# Tuning a minibinder against a DM13 domain-containing protein

The binder covers a surface of the DM13 domain-containing protein made of exposed strand edges, a hydrophobic patch beside them, and neighboring loops that mix acidic and nonpolar side chains.

Target sequence: MTHSTESGNSVLTLSDDFKAPDTPDPHWQVVDSKGNTYLLQKLSIKGDKMNRKITVPKYVPDIAKVQIWCAFAETNLGEAVFEHPVK

Starting binder, 91 residues: GVHRAKMNVLSPEETLEAIVENGLKRFKREVENPGSKYRLGVEEVEKMPPPKRRAFALAFLLHKADIFSDEREDFFDWVERVEKRYEKENQ

Backbone model:
């Protein structure tokens, strides 16, 4: 996955080969450099489409980790860790 | 600039184990609250055979779910797929 800055906003993009976990209700979640977690939008969209690219809200100060979160079971399904926090 | 990180996702088996473990942790918290309605204690659940303990954890999570949520039906369907997989492997 990648992080980039687009018009002053953090943008996260999953790789084209990413397959979502076969679980109910997976979400985007991010962890900042201080360890605070931020639950973001659903990963899945109606019709088997996926939110592969999201804009991170400005109230998130930086991003150390990106998680795939099962909101229904409150369970971390996987993560990506940046070498250095991205902003 | 563009920054890259490898996304590592749990396998289906690892995902089930993590969800079940989290369900049991939530059950322990519920039983420890004053006024708990659950008749079973933590020890009784821990003594269950693994398939029964798994079924209990998943049923507990379904009980705590929002009953008007589409995600509840997706979770139920997911549980059925998982149970059929284990049933085949244990025959």

Structures and outcomes alike are computed, and none is confirmed by experiment. Each trial modifies the incumbent, the best design so far. Target residues are labeled as such, and all others belong to the binder.

## The N-terminal strand and the helical face

Trial 1 makes A5R/L61N/R72V/F75Y. A5 rests on target A80 and F82, L61 grazes target A73, R72 lies against target F72, and F75 against target P24 and F72. With these substitutions, predicted affinity falls. R5 trades target A80 for a hydrogen bond to the backbone of target V81, and V72 leaves the interface. Either loss might matter, but neither is isolated.

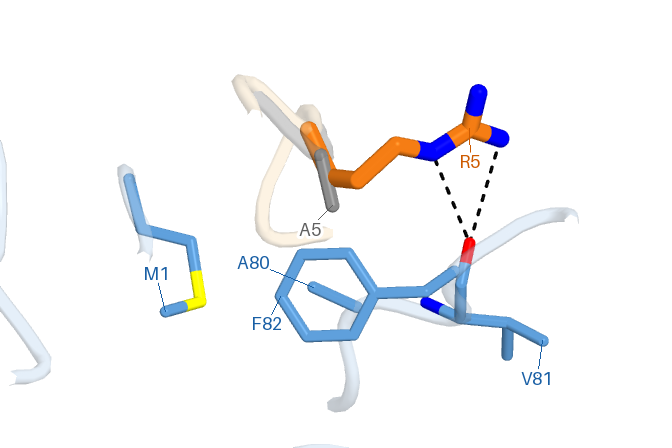
A5R beside target M1, A80, V81 and F82, with the old side chain gray, the new one orange and target residues blue. Dashes in these pictures mark polar contacts in a single prediction; the description keeps to bonds found in a majority of the models.

Trial 2, A5V/M7I/L61T/R72F, revisits three of those positions and adds M7, which sits in the hydrophobic patch of target F18, V66 and I68. The binder is expected to attach about as firmly, so the incumbent stays. V5 keeps alanine's contacts, and I7 gives up target V66 but reaches target M1 and L14. The patch seems to accept different nonpolar shapes.

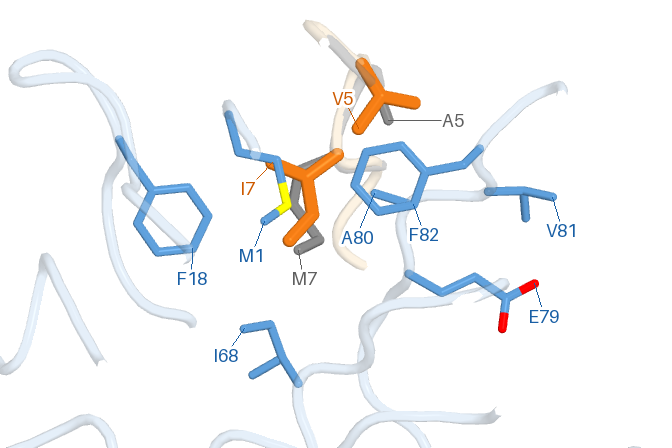
M7I and A5V with target M1, F18, I68, A80 and F82.

Trial 3 makes D66N at a helix 3 position with no lasting target contact. Modeled affinity is preserved. N66 also stays clear of the target, which probably explains why losing the charge matters little.

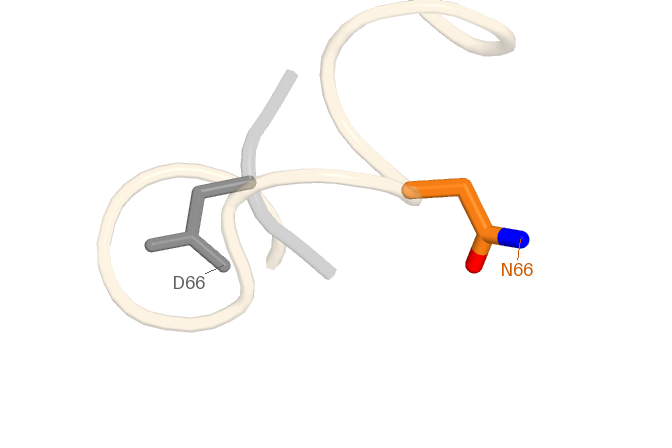
D66N, with the old binder overlaid on the new pose and no target residue close enough to draw.

Trial 4 makes N22G in helix 1, where asparagine hydrogen-bonds to target T75 and the backbone of target A73 and E74. Predicted engagement improves, and this design becomes the incumbent. G22 only brushes target A73, while I19 shifts from target T75 to target T23, T15 meets target L77, and R26 meets target E74. Removing the side chain may let the helix settle in a way that outweighs the lost hydrogen bonds.

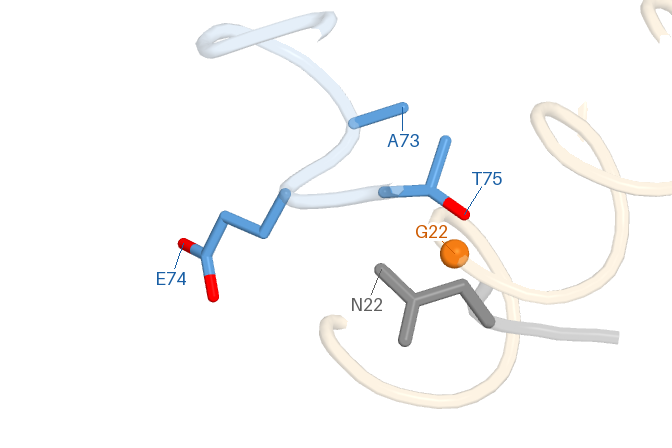
N22G beside target A73, E74 and T75.

## Helix 4 and the target's loops

Trial 5 makes M7F/S69P/E71Y/F75L. M7 occupies the hydrophobic patch, S69 is off the interface, E71 sits near the like-charged target D25, and F75 spans target P24 and F72. The prediction is essentially unaltered binding. F7 reaches more of the patch, Y71 lies against target D25, and L75 keeps phenylalanine's partners. The added contacts bring no net benefit, for reasons that are unclear.

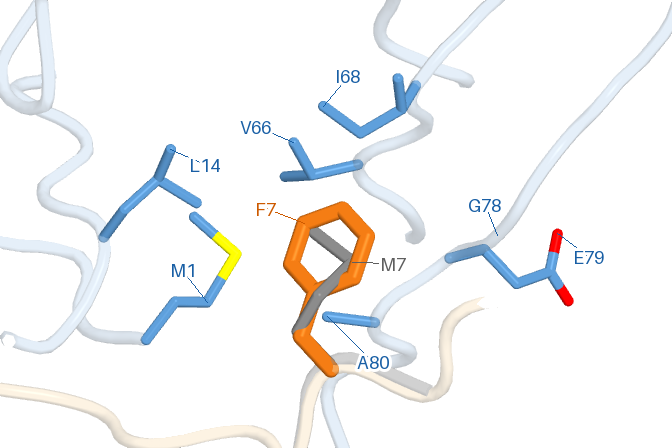
M7F among target M1, L14, V66, I68 and A80.

Trial 6 tests F75L alone, at the contact with target P24 and F72. This form is predicted to grip about as tightly, and the incumbent keeps F75. Leucine touches both partners, suggesting that an aromatic ring is not required.

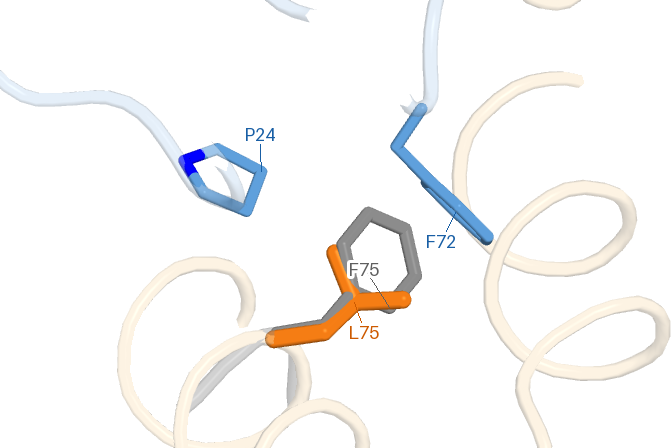
F75L with target P24 and F72.

Trial 7 makes R4T/L10I/G22V/F75N. R4 skims the target's N-terminus, L10 pairs its backbone with target L77, G22 brushes target A73, and F75 covers target P24 and F72. Should the binder carry this set, its affinity is expected to fall. I10 keeps the pairing, but polar N75 loses target P24. V22 presses on target A73, and R29 loses a salt bridge to target E74. Bulk at 22 and polarity at 75 are both plausible causes.

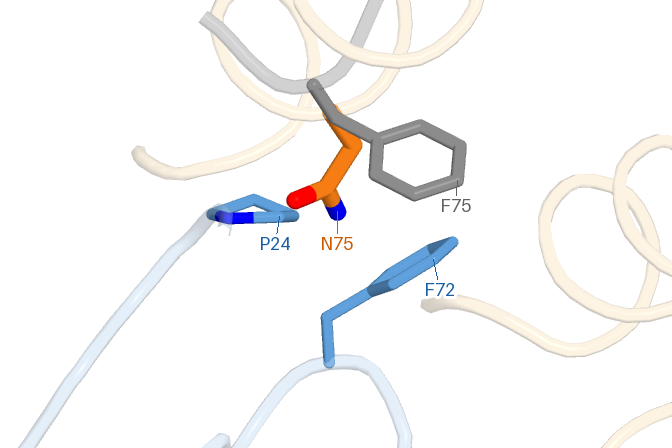
F75N with target P24 and F72.

Trial 8 makes I19F/A65S/F75I/R81Y. I19 touches target T23 and A73, A65 and F75 share target F72, and R81 forms a salt bridge with target D22. The binder is predicted to attach far less firmly. F19 spreads across both target loops, but I75 and Y81 disengage and W78 loses its packing on target D22. The larger ring may displace helix 4, though the lost salt bridge could matter as much.

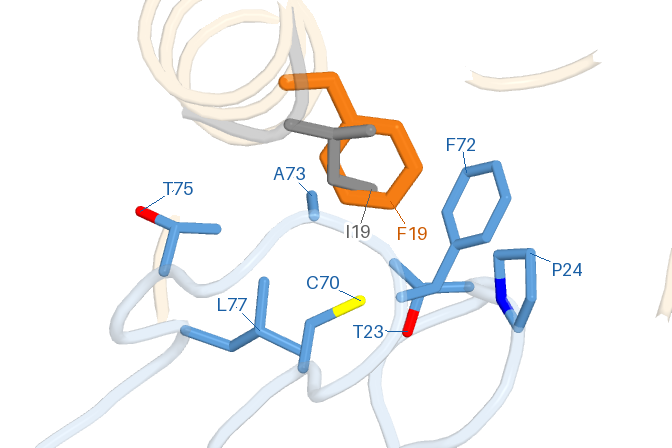
I19F among target T23, P24, C70, F72, A73 and T75.

## The strand edges and the acidic rim

Trial 9 makes H3Y/R4L/N8R/V9F. The backbones of H3 and N8 pair with target H3 and E79 respectively, R4 makes only glancing contact, and V9 rests on target F18 and P21. Computed affinity slips. The pairing survives and F9 extends to target I68 and G78, but M7 loses target F18 and V66. The new ring may be crowding its neighbor.

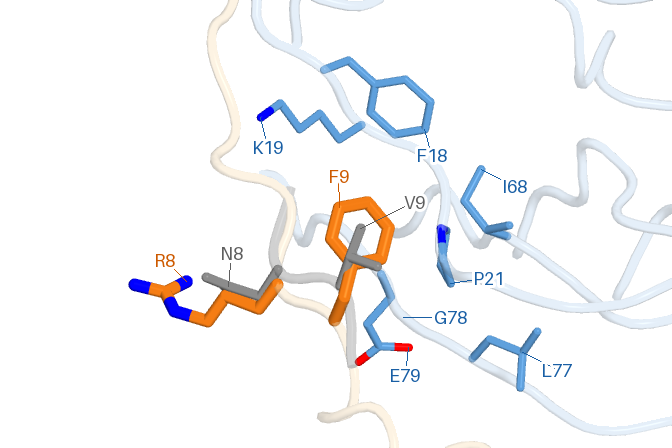
V9F and N8R with target F18, P21, I68, G78 and E79.

Trial 10 makes N8H/L61V/E71K/W78L. N8 pairs with target E79, L61 touches target F72, and E71 lies near target D25. W78 covers target D22, T23 and P24 and hydrogen-bonds to that loop's backbone. Predicted engagement is reduced. H8 keeps the pairing, but K71 and L78 make no lasting contact, and F75 loses both partners. Tryptophan may anchor helix 4, although its substitution is not tested alone.

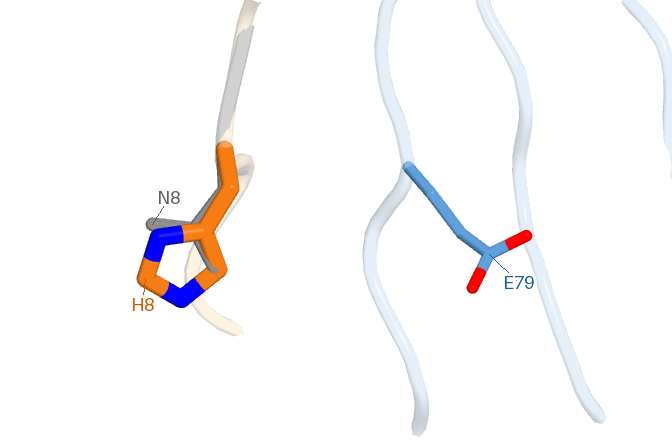
N8H beside target E79.

Trial 11 makes D74S in helix 4, where the incumbent's aspartate has no stable partner. Modeled binding is about unchanged, so D74 stays. Serine adds a hydrogen bond to the backbone of target D25, apparently worth little.

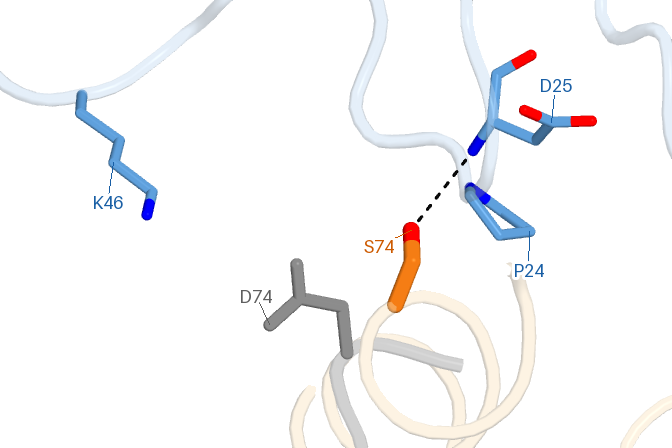
D74S with target P24, D25 and K46.

Trial 12 makes A5Q/R26F/L61Y/E71Y. A5 sits on target A80 and F82, L61 on target F72, and E71 near target D25. R26 forms a salt bridge with target E74 and hydrogen-bonds to the backbone of target F72. This form is predicted to grip less tightly. All the new side chains touch the target, but F26 cannot reproduce arginine's polar bonds, a likely contributor.

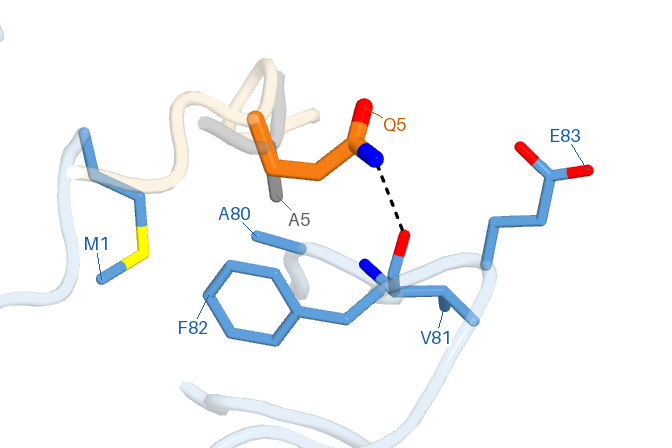
A5Q with target M1, A80, V81, F82 and E83.

Trial 13 makes N8R alone, where asparagine binds target E79 through its backbone. Affinity is expected to hold steady, and the incumbent stays. R8 keeps that bond without adding a salt bridge, so the main chain seems to do the work here.

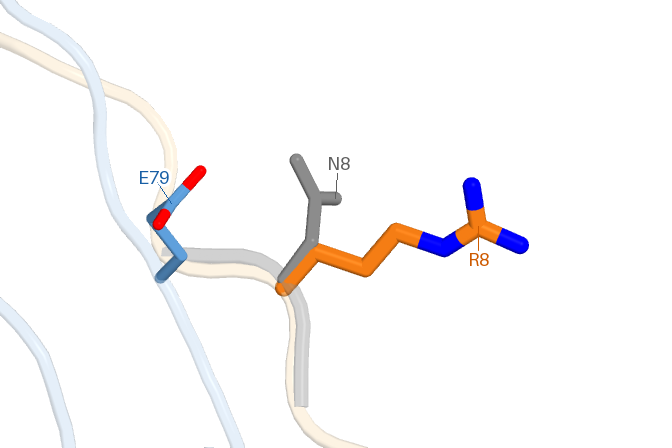
N8R beside target E79.

Trial 14 makes N8R/P12Y/N33R/L62K. Of the old residues, only N8 has a lasting contact, with target E79. The binder is predicted to attach more firmly, and all four substitutions enter the incumbent. Y12, in helix 1, now lies against target D22, while R33 and K62 have no stable partners. N8R alone changes little, so the gain may come from the tyrosine, from added positive charge near an acidic surface, or from both.

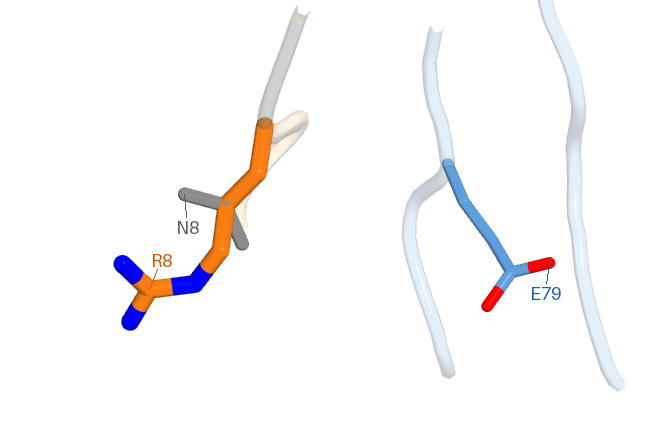
N8R with target E79.

## Helix 1 and the connection between helices 3 and 4

Trial 15 makes I19S/R26A/K64R/E71D. In the incumbent, I19 touches target T23 and A73, K64 touches target F72, and R26 and E71 form salt bridges with target E74 and K42 respectively. Modeled affinity slips. S19 and A26 hardly reach the target. R64 takes over the polar bonds of R26, and D71 keeps its bridge but sits near the like-charged target D25. Thinner packing along helix 1 is a plausible cause.

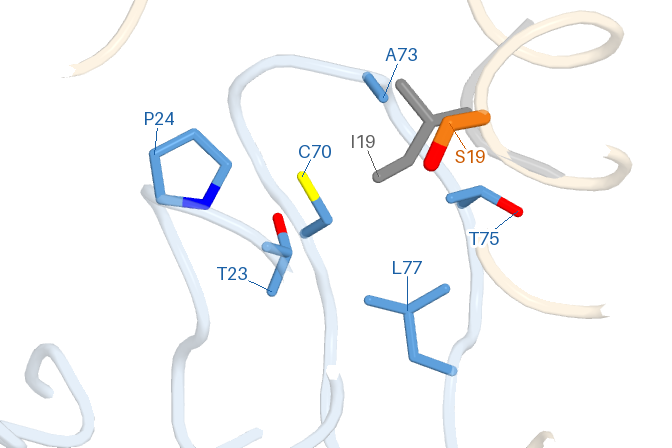
I19S among target T23, P24, C70, A73, T75 and L77.

Trial 16 makes S69P in the loop before helix 4, away from any stable target contact. Predicted engagement drops relative to the incumbent. Proline makes no contact either, so the interface offers no explanation, though a stiffer loop might position the helix differently.

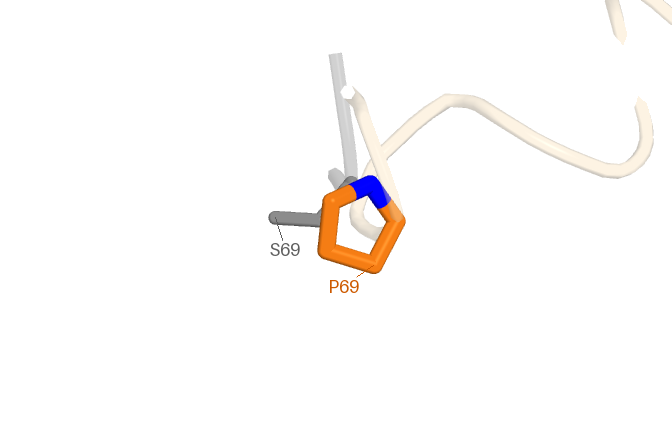
S69P, with no target residue close enough to draw.

Trial 17 repeats D74S on the current incumbent, where D74 again has no partner. This time the prediction is impaired binding. S74 forms no bond to the target, Y12 loses target D22, and T15 loses target L77, although I19 gains target C70. The effect of this substitution appears to depend on the surrounding sequence.

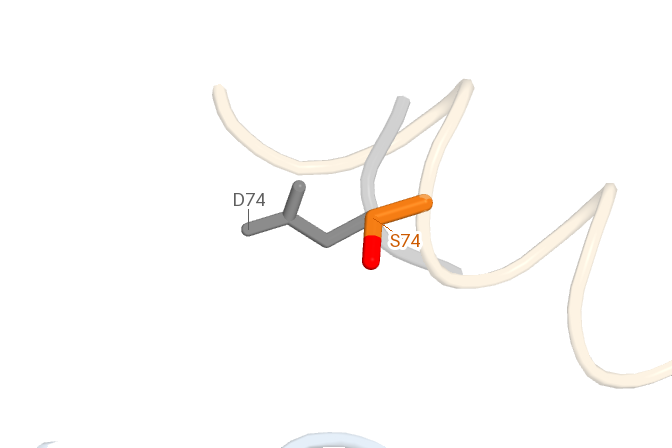
D74S, with no target residue close enough to draw.

Trial 18 makes A18L in helix 1, where alanine lightly touches target T75, N76 and L77. This form is predicted to grip far less tightly. L18 presses on target T75, and R26 loses its salt bridge to target E74. Leucine probably wedges the helix away from a surface with little room to spare.

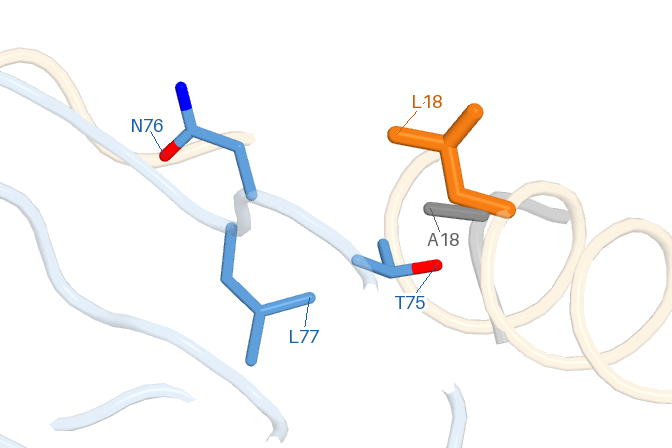
A18L beside target T75, N76 and L77.

## The whole interface

The best design comes from trial 14 and carries N8R/P12Y/N22G/N33R/L62K. It is predicted to bind far better than the starting design, with a confidently modeled interface.

Final sequence: GVHRAKMRVLSYEETLEAIVEGGLKRFKREVERPGSKYRLGVEEVEKMPPPKRRAFALAFLKHKADIFSDEREDFFDWVERVEKRYEKENQ

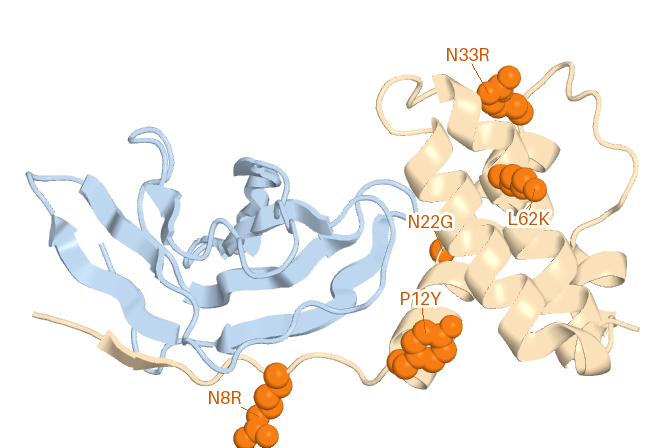
The final complex, with the target pale blue, the binder pale orange and side chains that differ from the start as orange spheres.

The predictions favor an extended N-terminal segment whose positions 3, 5, 8 and 10 pair with the target's backbone. Position 5 suits a small nonpolar side chain, and position 7 accepts methionine, isoleucine or phenylalanine in the combinations tried. Position 8 takes asparagine or arginine about equally well.

Along helix 1, they favor alanine at 18 and glycine at 22, both supported by single substitutions. Combined substitutions point, less certainly, to tyrosine at 12, isoleucine at 19, and arginines at 26 and 29 facing target E74. On helix 4, the preferred arrangement has phenylalanine or leucine at 75 against target P24 and F72, tryptophan at 78 across target D22 to P24, and arginine at 81 paired with target D22.

The clearest thing to avoid is bulk at 18. Proline at 69 and serine at 74 also weaken predicted binding in the final design. Large rings at 9 and 19 deserve caution too, since each appears in a design that gains local contacts, loses established ones nearby, and is predicted to bind more weakly.